The binder covers a patch of strands and loops on a YgiT-type zinc finger protein. One target strand offers an exposed backbone edge, lined with tyrosines and a glutamate. A second strand runs nearby, and an adjoining loop presents methionine, isoleucine and tryptophan side chains. The binder is a nanobody, and it reaches this surface with both its CDR loops and its framework.

Target sequence: MQRKRKNMMDTCIWCKNSKLRDGETDIEVNIAGEVVIFPGIKCKICPECGEKYYDADSEQQKHIDEITHRLHTHYKSLHLRRKLSRSGDSLLLRIPRDVEREYGLNENIEVEISAYDKKKIIIEVV

Starting nanobody: EVQLVESGGGLVQPGGSLRLSCAASGSTSNIKGSAWYRQAPGKGRELVAGIKKDGNTGYADSVKGRFTISRDNAKNTLYLQMNSLRPEDTAVYYCAFFKRNLHVGFSFAYWGQGTLVTVSS

Folding the sequences together gives this model.
Amino acid sequence: MQRKRKNMMDTCIWCKNSKLRDGETDIEVNIAGEVVIFPGIKCKICPECGEKYYDADSEQQKHIDEITHRLHTHYKSLHLRRKLSRSGDSLLLRIPRDVEREYGLNENIEVEISAYDKKKIIIEVV
Amino acid sequence: EVQLVESGGGLVQPGGSLRLSCAASGSTSNIKGSAWYRQAPGKGRELVAGIKKDGNTGYADSVKGRFTISRDNAKNTLYLQMNSLRPEDTAVYYCAFFKRNLHVGFSFAYWGQGTLVTVSS
């Protein structure tokens, strides 16, 4: 029965005879330099030492892993270095494939370009 | 990710012996400790024996003196030597590796599929 697999551990490995309690906690994850908080994550908690346990194979962890992967791709696309290239008399910035895929960009998409602080160019999809 | 492959379970008579093995592969750095747990039908998964990274071991009172946990760090393999087996030792035995997650205070538990040990008179 699927539900019985989710309540696997009853004893803390570190404190040995301490019975674990059900609990929730917020998890901070660093994703490509950005801090992301997953609130209310179910876990087992040792009342003696405070160690928290959760199953790497749980549906909860699979969901966290999927979100983390998508966010990592997103944040990585925001921290790319590219040299401008020239086409005729114009400079070009090629949109990296990761950004193109993440934002669903194609030649039919219109963007607004803003200059900011002489160091920033912001491109917004309209 | 850590992948665990268990072996050594089976049917044995009371007083007999079995040796369980659990081979770990994948991202095995930062393992904080390893343990064997067991689950009898209708019960939770109880700790049998644990071994910390520093080599410190611990045993459930019901198995002290009969079971020995050990780890081969070079092979990343966890063992459980089970001697003087009793019918009440009948259970599915699971190995677990505990890895530090991205934040302090968390044990990220990886489990094997389990191996059945049946002690039958």

All structures and outcomes here were computed, and none was checked by experiment. Residues are numbered sequentially along each chain, not by an antibody scheme.

At the start, the binder's CDR3 paired its backbone with target Lys52, Tyr54 and Ala56, while framework residues met the loop around target Met9 and Thr11. Each candidate carried one or more swaps in the binder and was compared with the template, the best design up to that point.

## Candidate 1: L102V, S107I

The CDR3 swaps L102V and S107I were predicted to be harmful. Binder Leu102 had no steady partner, but Ser107 had hydrogen-bonded to target Glu51 in the middle of the paired backbone. The candidate could not be placed reliably, perhaps because isoleucine adds bulk and lacks a hydroxyl.

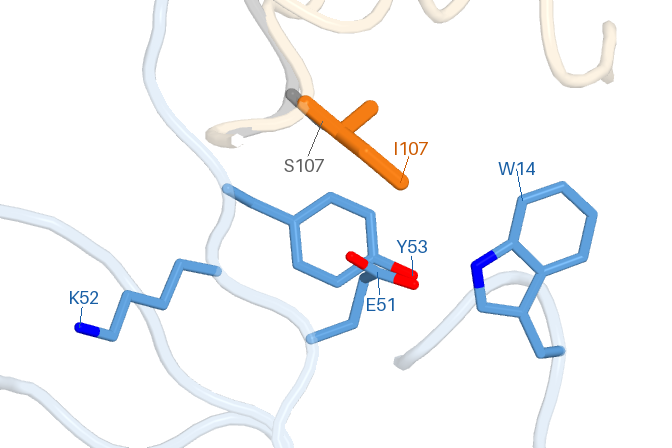
S107I near target Glu51, Lys52 and Tyr53, with the old side chain gray, the new one orange and the target blue. These views use one predicted model apiece and draw its polar contacts as dashes; some don't hold up in repeat predictions, and the text doesn't count them.

## Candidate 2: F108I

F108I, in CDR3, was predicted to be harmless but no gain, so the template stayed. Isoleucine kept the contact with target Tyr54 and reached Ala56, while binder Trp111 gained a hydrogen bond to target Asp55. An aromatic ring appeared optional here.

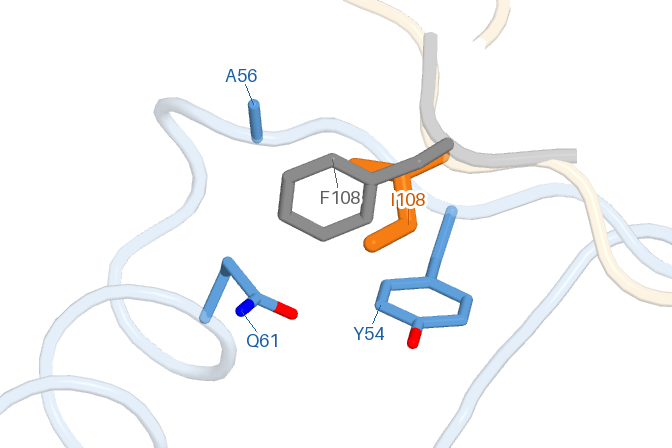
F108I beside target Tyr54, Ala56 and Gln61.

## Candidate 3: K52R, S107F

The calculation disfavored K52R in CDR2 combined with S107F in CDR3. Binder Lys52 had rested against target Trp14, and Ser107 had bonded to target Glu51. No dependable binding arrangement emerged. Losing the hydroxyl was again a plausible cause, though K52R may have contributed.

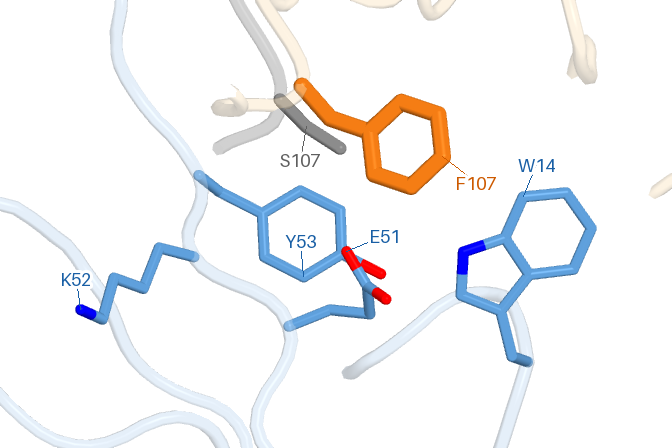
S107F among target Trp14, Glu51, Lys52 and Tyr53.

## Candidate 4: K32F, H103R

Pairing K32F in CDR1 with H103R in CDR3 gave a predicted loss. Binder Lys32 had touched target Trp14 and formed a salt bridge with Glu51, which phenylalanine cannot do. Binder His103 had leaned on target Glu28. The new placement was uncertain, and neither swap could be blamed alone.

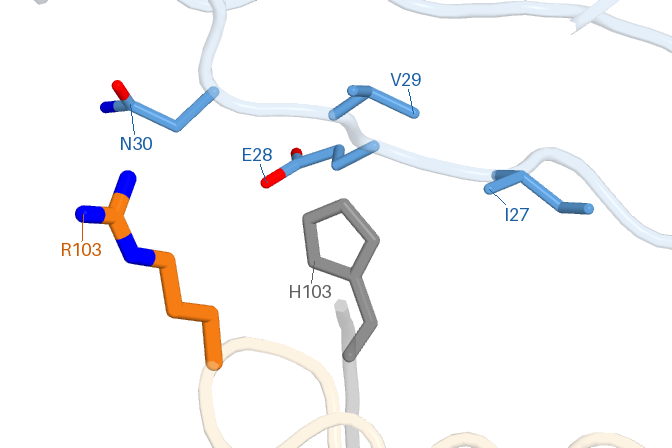
H103R overlaid on the earlier design's pose, near target Ile27, Glu28 and Asn30.

## Candidate 5: G58N

With G58N in CDR2, the modelled interface improved greatly. Glycine had only grazed target Lys16, whereas asparagine hydrogen-bonded to the backbone of target Ile13. Binder Leu47 also gained contact with that isoleucine and a backbone hydrogen bond to target Thr11. The short amide probably anchored the target loop against the framework. This became the template.

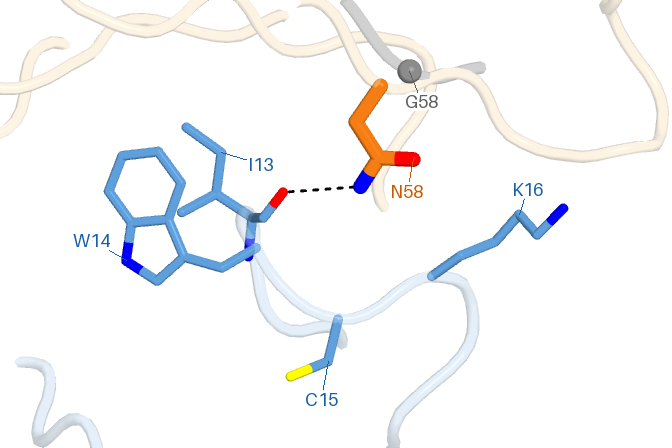
G58N beside target Ile13, Trp14, Cys15 and Lys16.

## Candidate 6: G33A, F98A, G105L, F106R

G33A in CDR1, with F98A, G105L and F106R in CDR3, was expected to give a far weaker binder. No credible complex was found. Binder Phe98 had nestled among target Met9, Ile13 and Tyr53, and Phe106 had covered target Thr25, Ile27, Lys52 and Tyr54. Removing both rings probably cost hydrophobic packing, and enlarging the glycines may have added crowding.

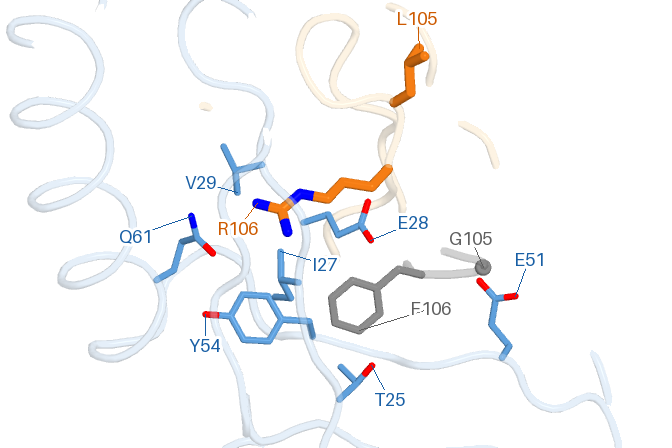
F106R and G105L overlaid on the earlier pose, near target Thr25, Ile27, Glu51 and Tyr54.

## Candidate 7: S29F

S29F in CDR1 was predicted to be harmful. Neither side chain held a steady contact with the target. Binder Leu47 lost its backbone hydrogen bond to target Thr11, but the contacts did not reveal why.

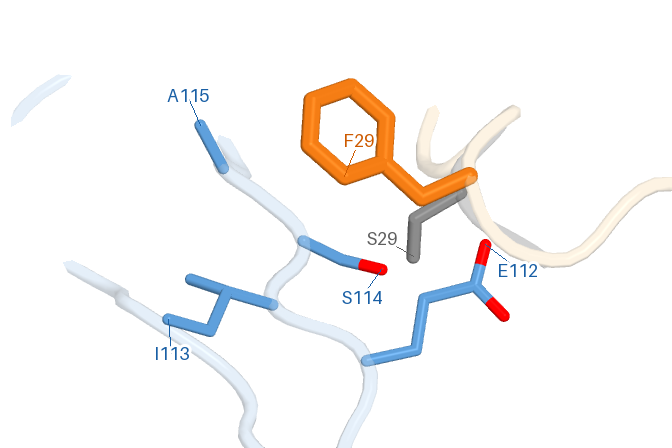
S29F with the old binder overlaid on the new pose, showing target Glu112 through Ala115.

## Candidate 8: G33D, N58L, S107D, Y110H

A large predicted loss followed G33D, N58L, S107D and Y110H, spread across all three CDRs. The binder had no trustworthy position. Leucine could not reproduce the bond from binder Asn58 to target Ile13, and aspartate at 107 would put a negative charge beside target Glu51. Either could have hurt.

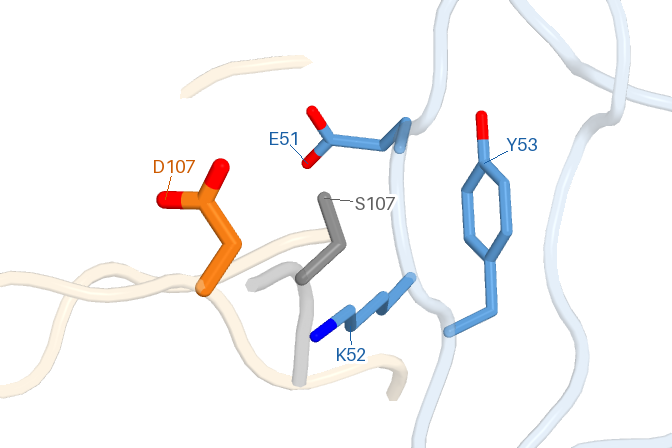
S107D overlaid on the earlier pose, beside target Glu51, Lys52 and Tyr53.

## Candidate 9: L102Y, H103R, F106V, A109V

The calculation favored the CDR3 set L102Y, H103R, F106V and A109V, which became the template. Binder Val109 kept the backbone bonds to target Tyr54 and Ala56 and added packing against Tyr53 and Tyr54. Arg103 reached target Glu28, which the histidine no longer touched steadily, while Tyr102 found no partner.

The smaller Val106 let go of target Ile27, but binder Phe108 picked it up. The added packing may have outweighed lost backbone bonds to target Met8 and Lys52, though no single swap could take the credit.

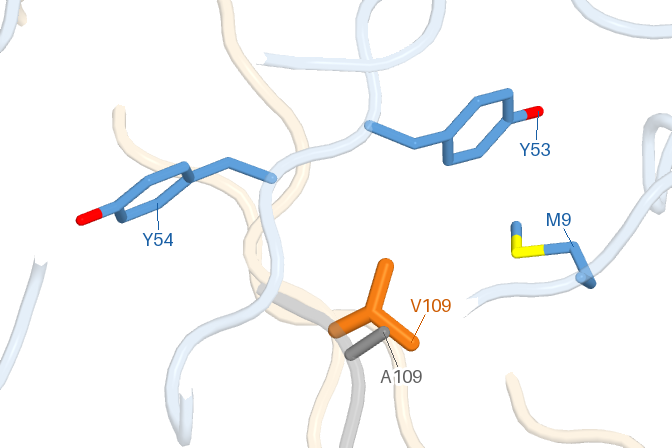
A109V beside target Met9, Tyr53 and Tyr54.

## Candidate 10: I51L, N58E, F98Y, V109G

I51L and N58E in CDR2, plus F98Y and V109G in CDR3, were strongly disfavored by the calculation. The complex could not be modelled with confidence. The swaps replaced the asparagine bonded to target Ile13, added a hydroxyl at a largely hydrophobic contact, and removed the valine lying against target Tyr53 and Tyr54. Any of these might have mattered.

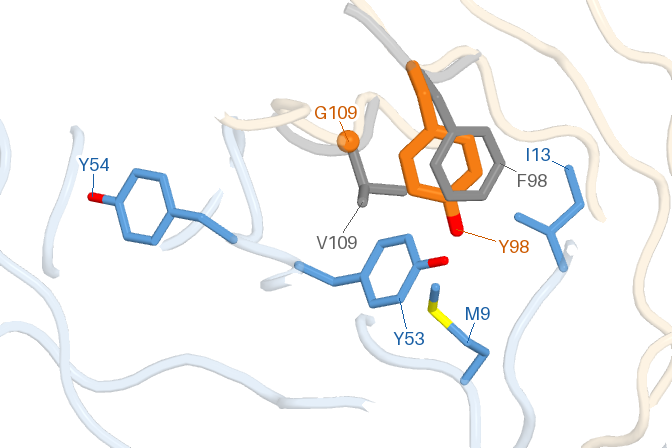
V109G and F98Y overlaid on the earlier pose, near target Met9, Ile13, Tyr53 and Tyr54.

## Candidate 11: A35L

The modelled interface deteriorated sharply with A35L in CDR1. Leucine touched target Ile13, as alanine had, but binder Tyr37 lost its bond to that residue's backbone. Binder Arg45 also lost hold of target Met9 and Asp10. The larger side chain probably wedged the loop away from the framework.

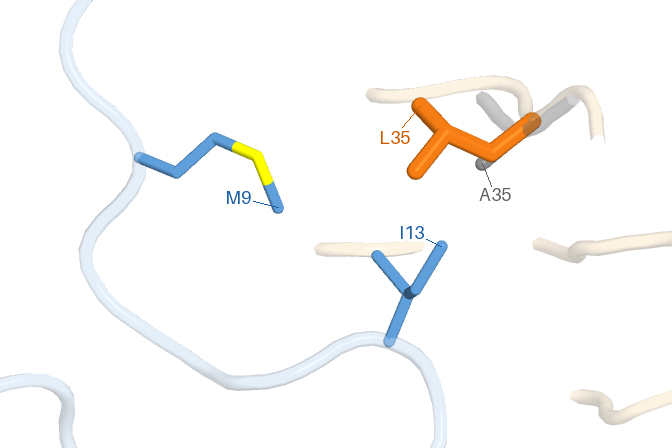
A35L next to target Met9 and Ile13.

## Candidate 12: N30G

N30G in CDR1 left the prediction essentially unchanged and was not carried forward. Neither residue steadily touched the target, which fit the neutral result.

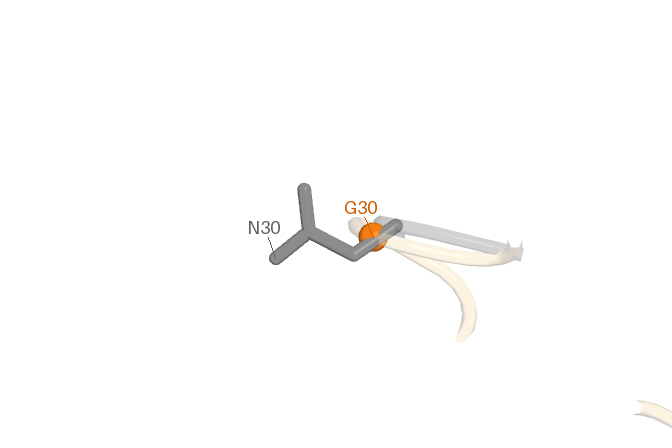
N30G, with no target residue close enough to draw.

## Candidate 13: I51N, V104P, S107T, F108Y

I51N in CDR2, with V104P, S107T and F108Y in CDR3, was predicted to be neutral, and the template stayed. Binder Thr107 preserved serine's bond to target Glu51, consistent with a small hydroxyl suiting that spot. Tyr108 kept phenylalanine's partners, and position 51 remained marginal. Pro104 gave up valine's contacts with target Asp26 through Glu28, at no evident net cost.

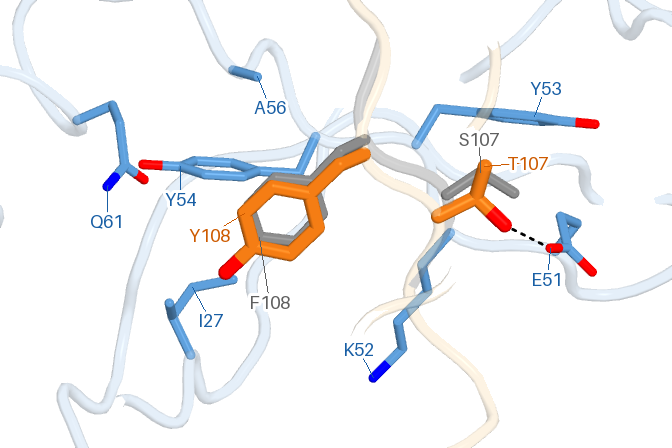
S107T and F108Y near target Ile27, Glu51, Tyr53 and Tyr54.

## Candidate 14: N58G, S107N, F108L, V109Y

A much weaker binder was expected from N58G in CDR2 together with S107N, F108L and V109Y in CDR3. Asn107 and Tyr109 maintained the backbone pairing, although Leu108 lost target Ile27. Both binder position 58 and Tyr37 lost their bonds to the backbone of target Ile13. Given candidate 5, the return to glycine was a likely contributor.

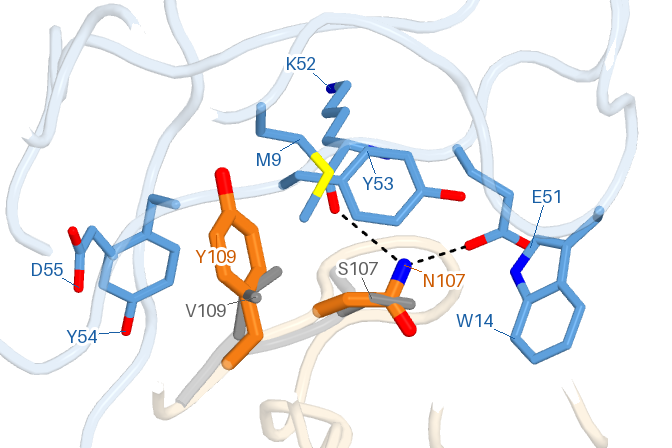
V109Y and S107N near target Met9, Glu51, Tyr53 and Asp55.

## Candidate 15: G33S, S34G, R103T, Y110G

G33S and S34G in CDR1, with R103T and Y110G in CDR3, produced a predicted loss. Binder Thr103 gained hydrogen bonds to the backbone of target Glu28, but Gly110 lost tyrosine's contact with target Ala56. The binder shifted, so that its Asn58 gained contact with target Trp14 while its Tyr37 and Arg45 lost bonds to the same loop. The new contacts apparently did not compensate.

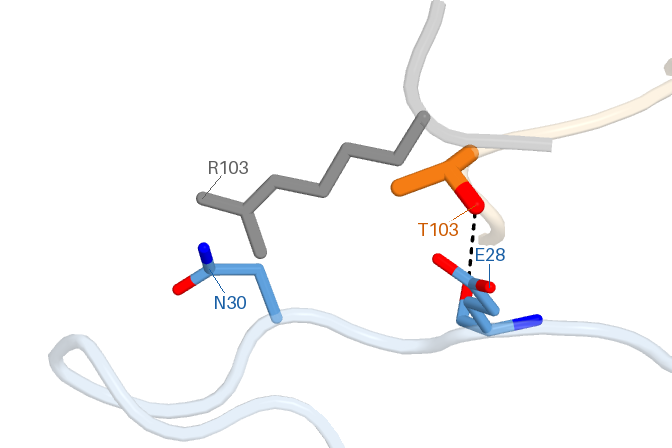
R103T beside target Glu28 and Asn30.

## Candidate 16: R103Q, Y110G

The CDR3 pair R103Q and Y110G was predicted to be very harmful. Glutamine still lay against target Glu28, but glycine again abandoned target Ala56. The binder shifted and lost the same framework bonds. This repetition suggested that Tyr110 helped set the binder's orientation, although Y110G was never tried alone.

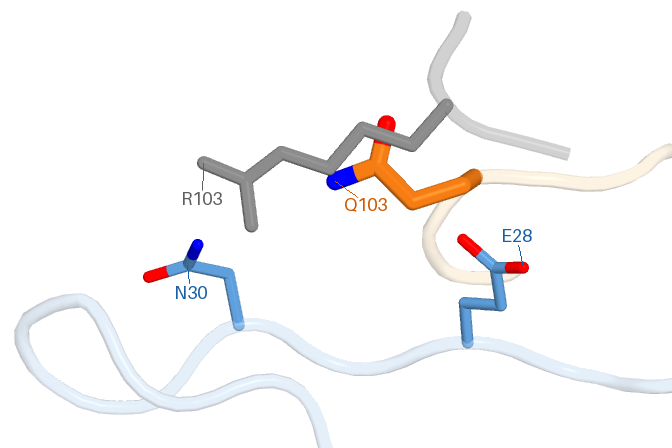
R103Q beside target Glu28 and Asn30.

## Candidate 17: K32I, V104S

K32I in CDR1 and V104S in CDR3 brought a predicted gain, and both were kept. Position 32 traded a salt bridge with target Glu51 for hydrophobic contact with target Trp14. Ser104 packed less broadly than valine, but still touched target Ile27 and added a hydrogen bond to the backbone of Glu28. Either swap, or both, may have helped.

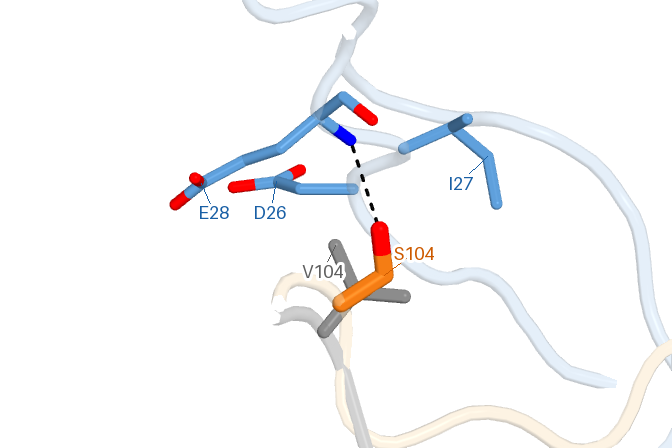
V104S alongside target Asp26, Ile27 and Glu28.

## The resulting design

Candidate 17 was the best overall and was expected to be a far stronger binder than the start. It carried K32I, G58N, L102Y, H103R, V104S, F106V and A109V.

Final nanobody: EVQLVESGGGLVQPGGSLRLSCAASGSTSNIIGSAWYRQAPGKGRELVAGIKKDGNTNYADSVKGRFTISRDNAKNTLYLQMNSLRPEDTAVYYCAFFKRNYRSGVSFVYWGQGTLVTVSS

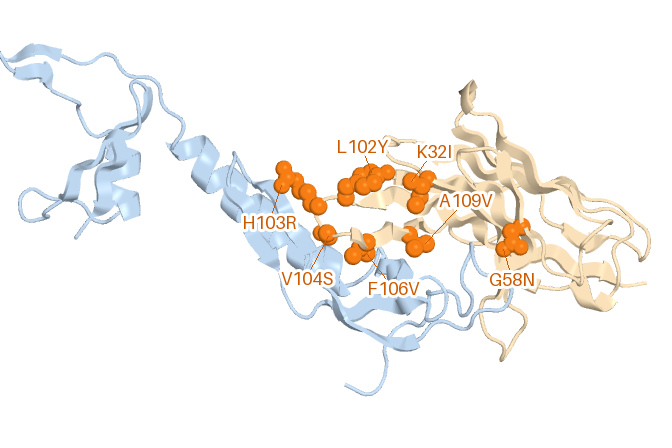
The whole final complex, with the target pale blue, the binder pale orange and the side chains that differ from the start as orange spheres.

## What this target wants

Along the target strand, the predictions favored a CDR3 that paired through the backbone at binder positions 107 and 109. Serine or threonine at 107 suited target Glu51, while hydrophobic or acidic replacements appeared only in disfavored combinations. Binder Phe98, Val109 and Tyr110 supplied the surrounding packing, and position 108 tolerated isoleucine or an aromatic ring.

At the target loop, the clearest predicted gain came from binder Asn58 bonding to the backbone of target Ile13. A small residue at binder position 35 appeared to let framework Tyr37 and Arg45 hold that loop. Binder Ile32 against target Trp14, and Arg103 and Ser104 beside target Glu28, were favored too, though only within groups of swaps.

The predictions argued against bulk at binder position 35 and phenylalanine at 29. With less certainty about individual swaps, they also argued against replacing Asn58 or Phe98, or cutting 109 or 110 back to glycine.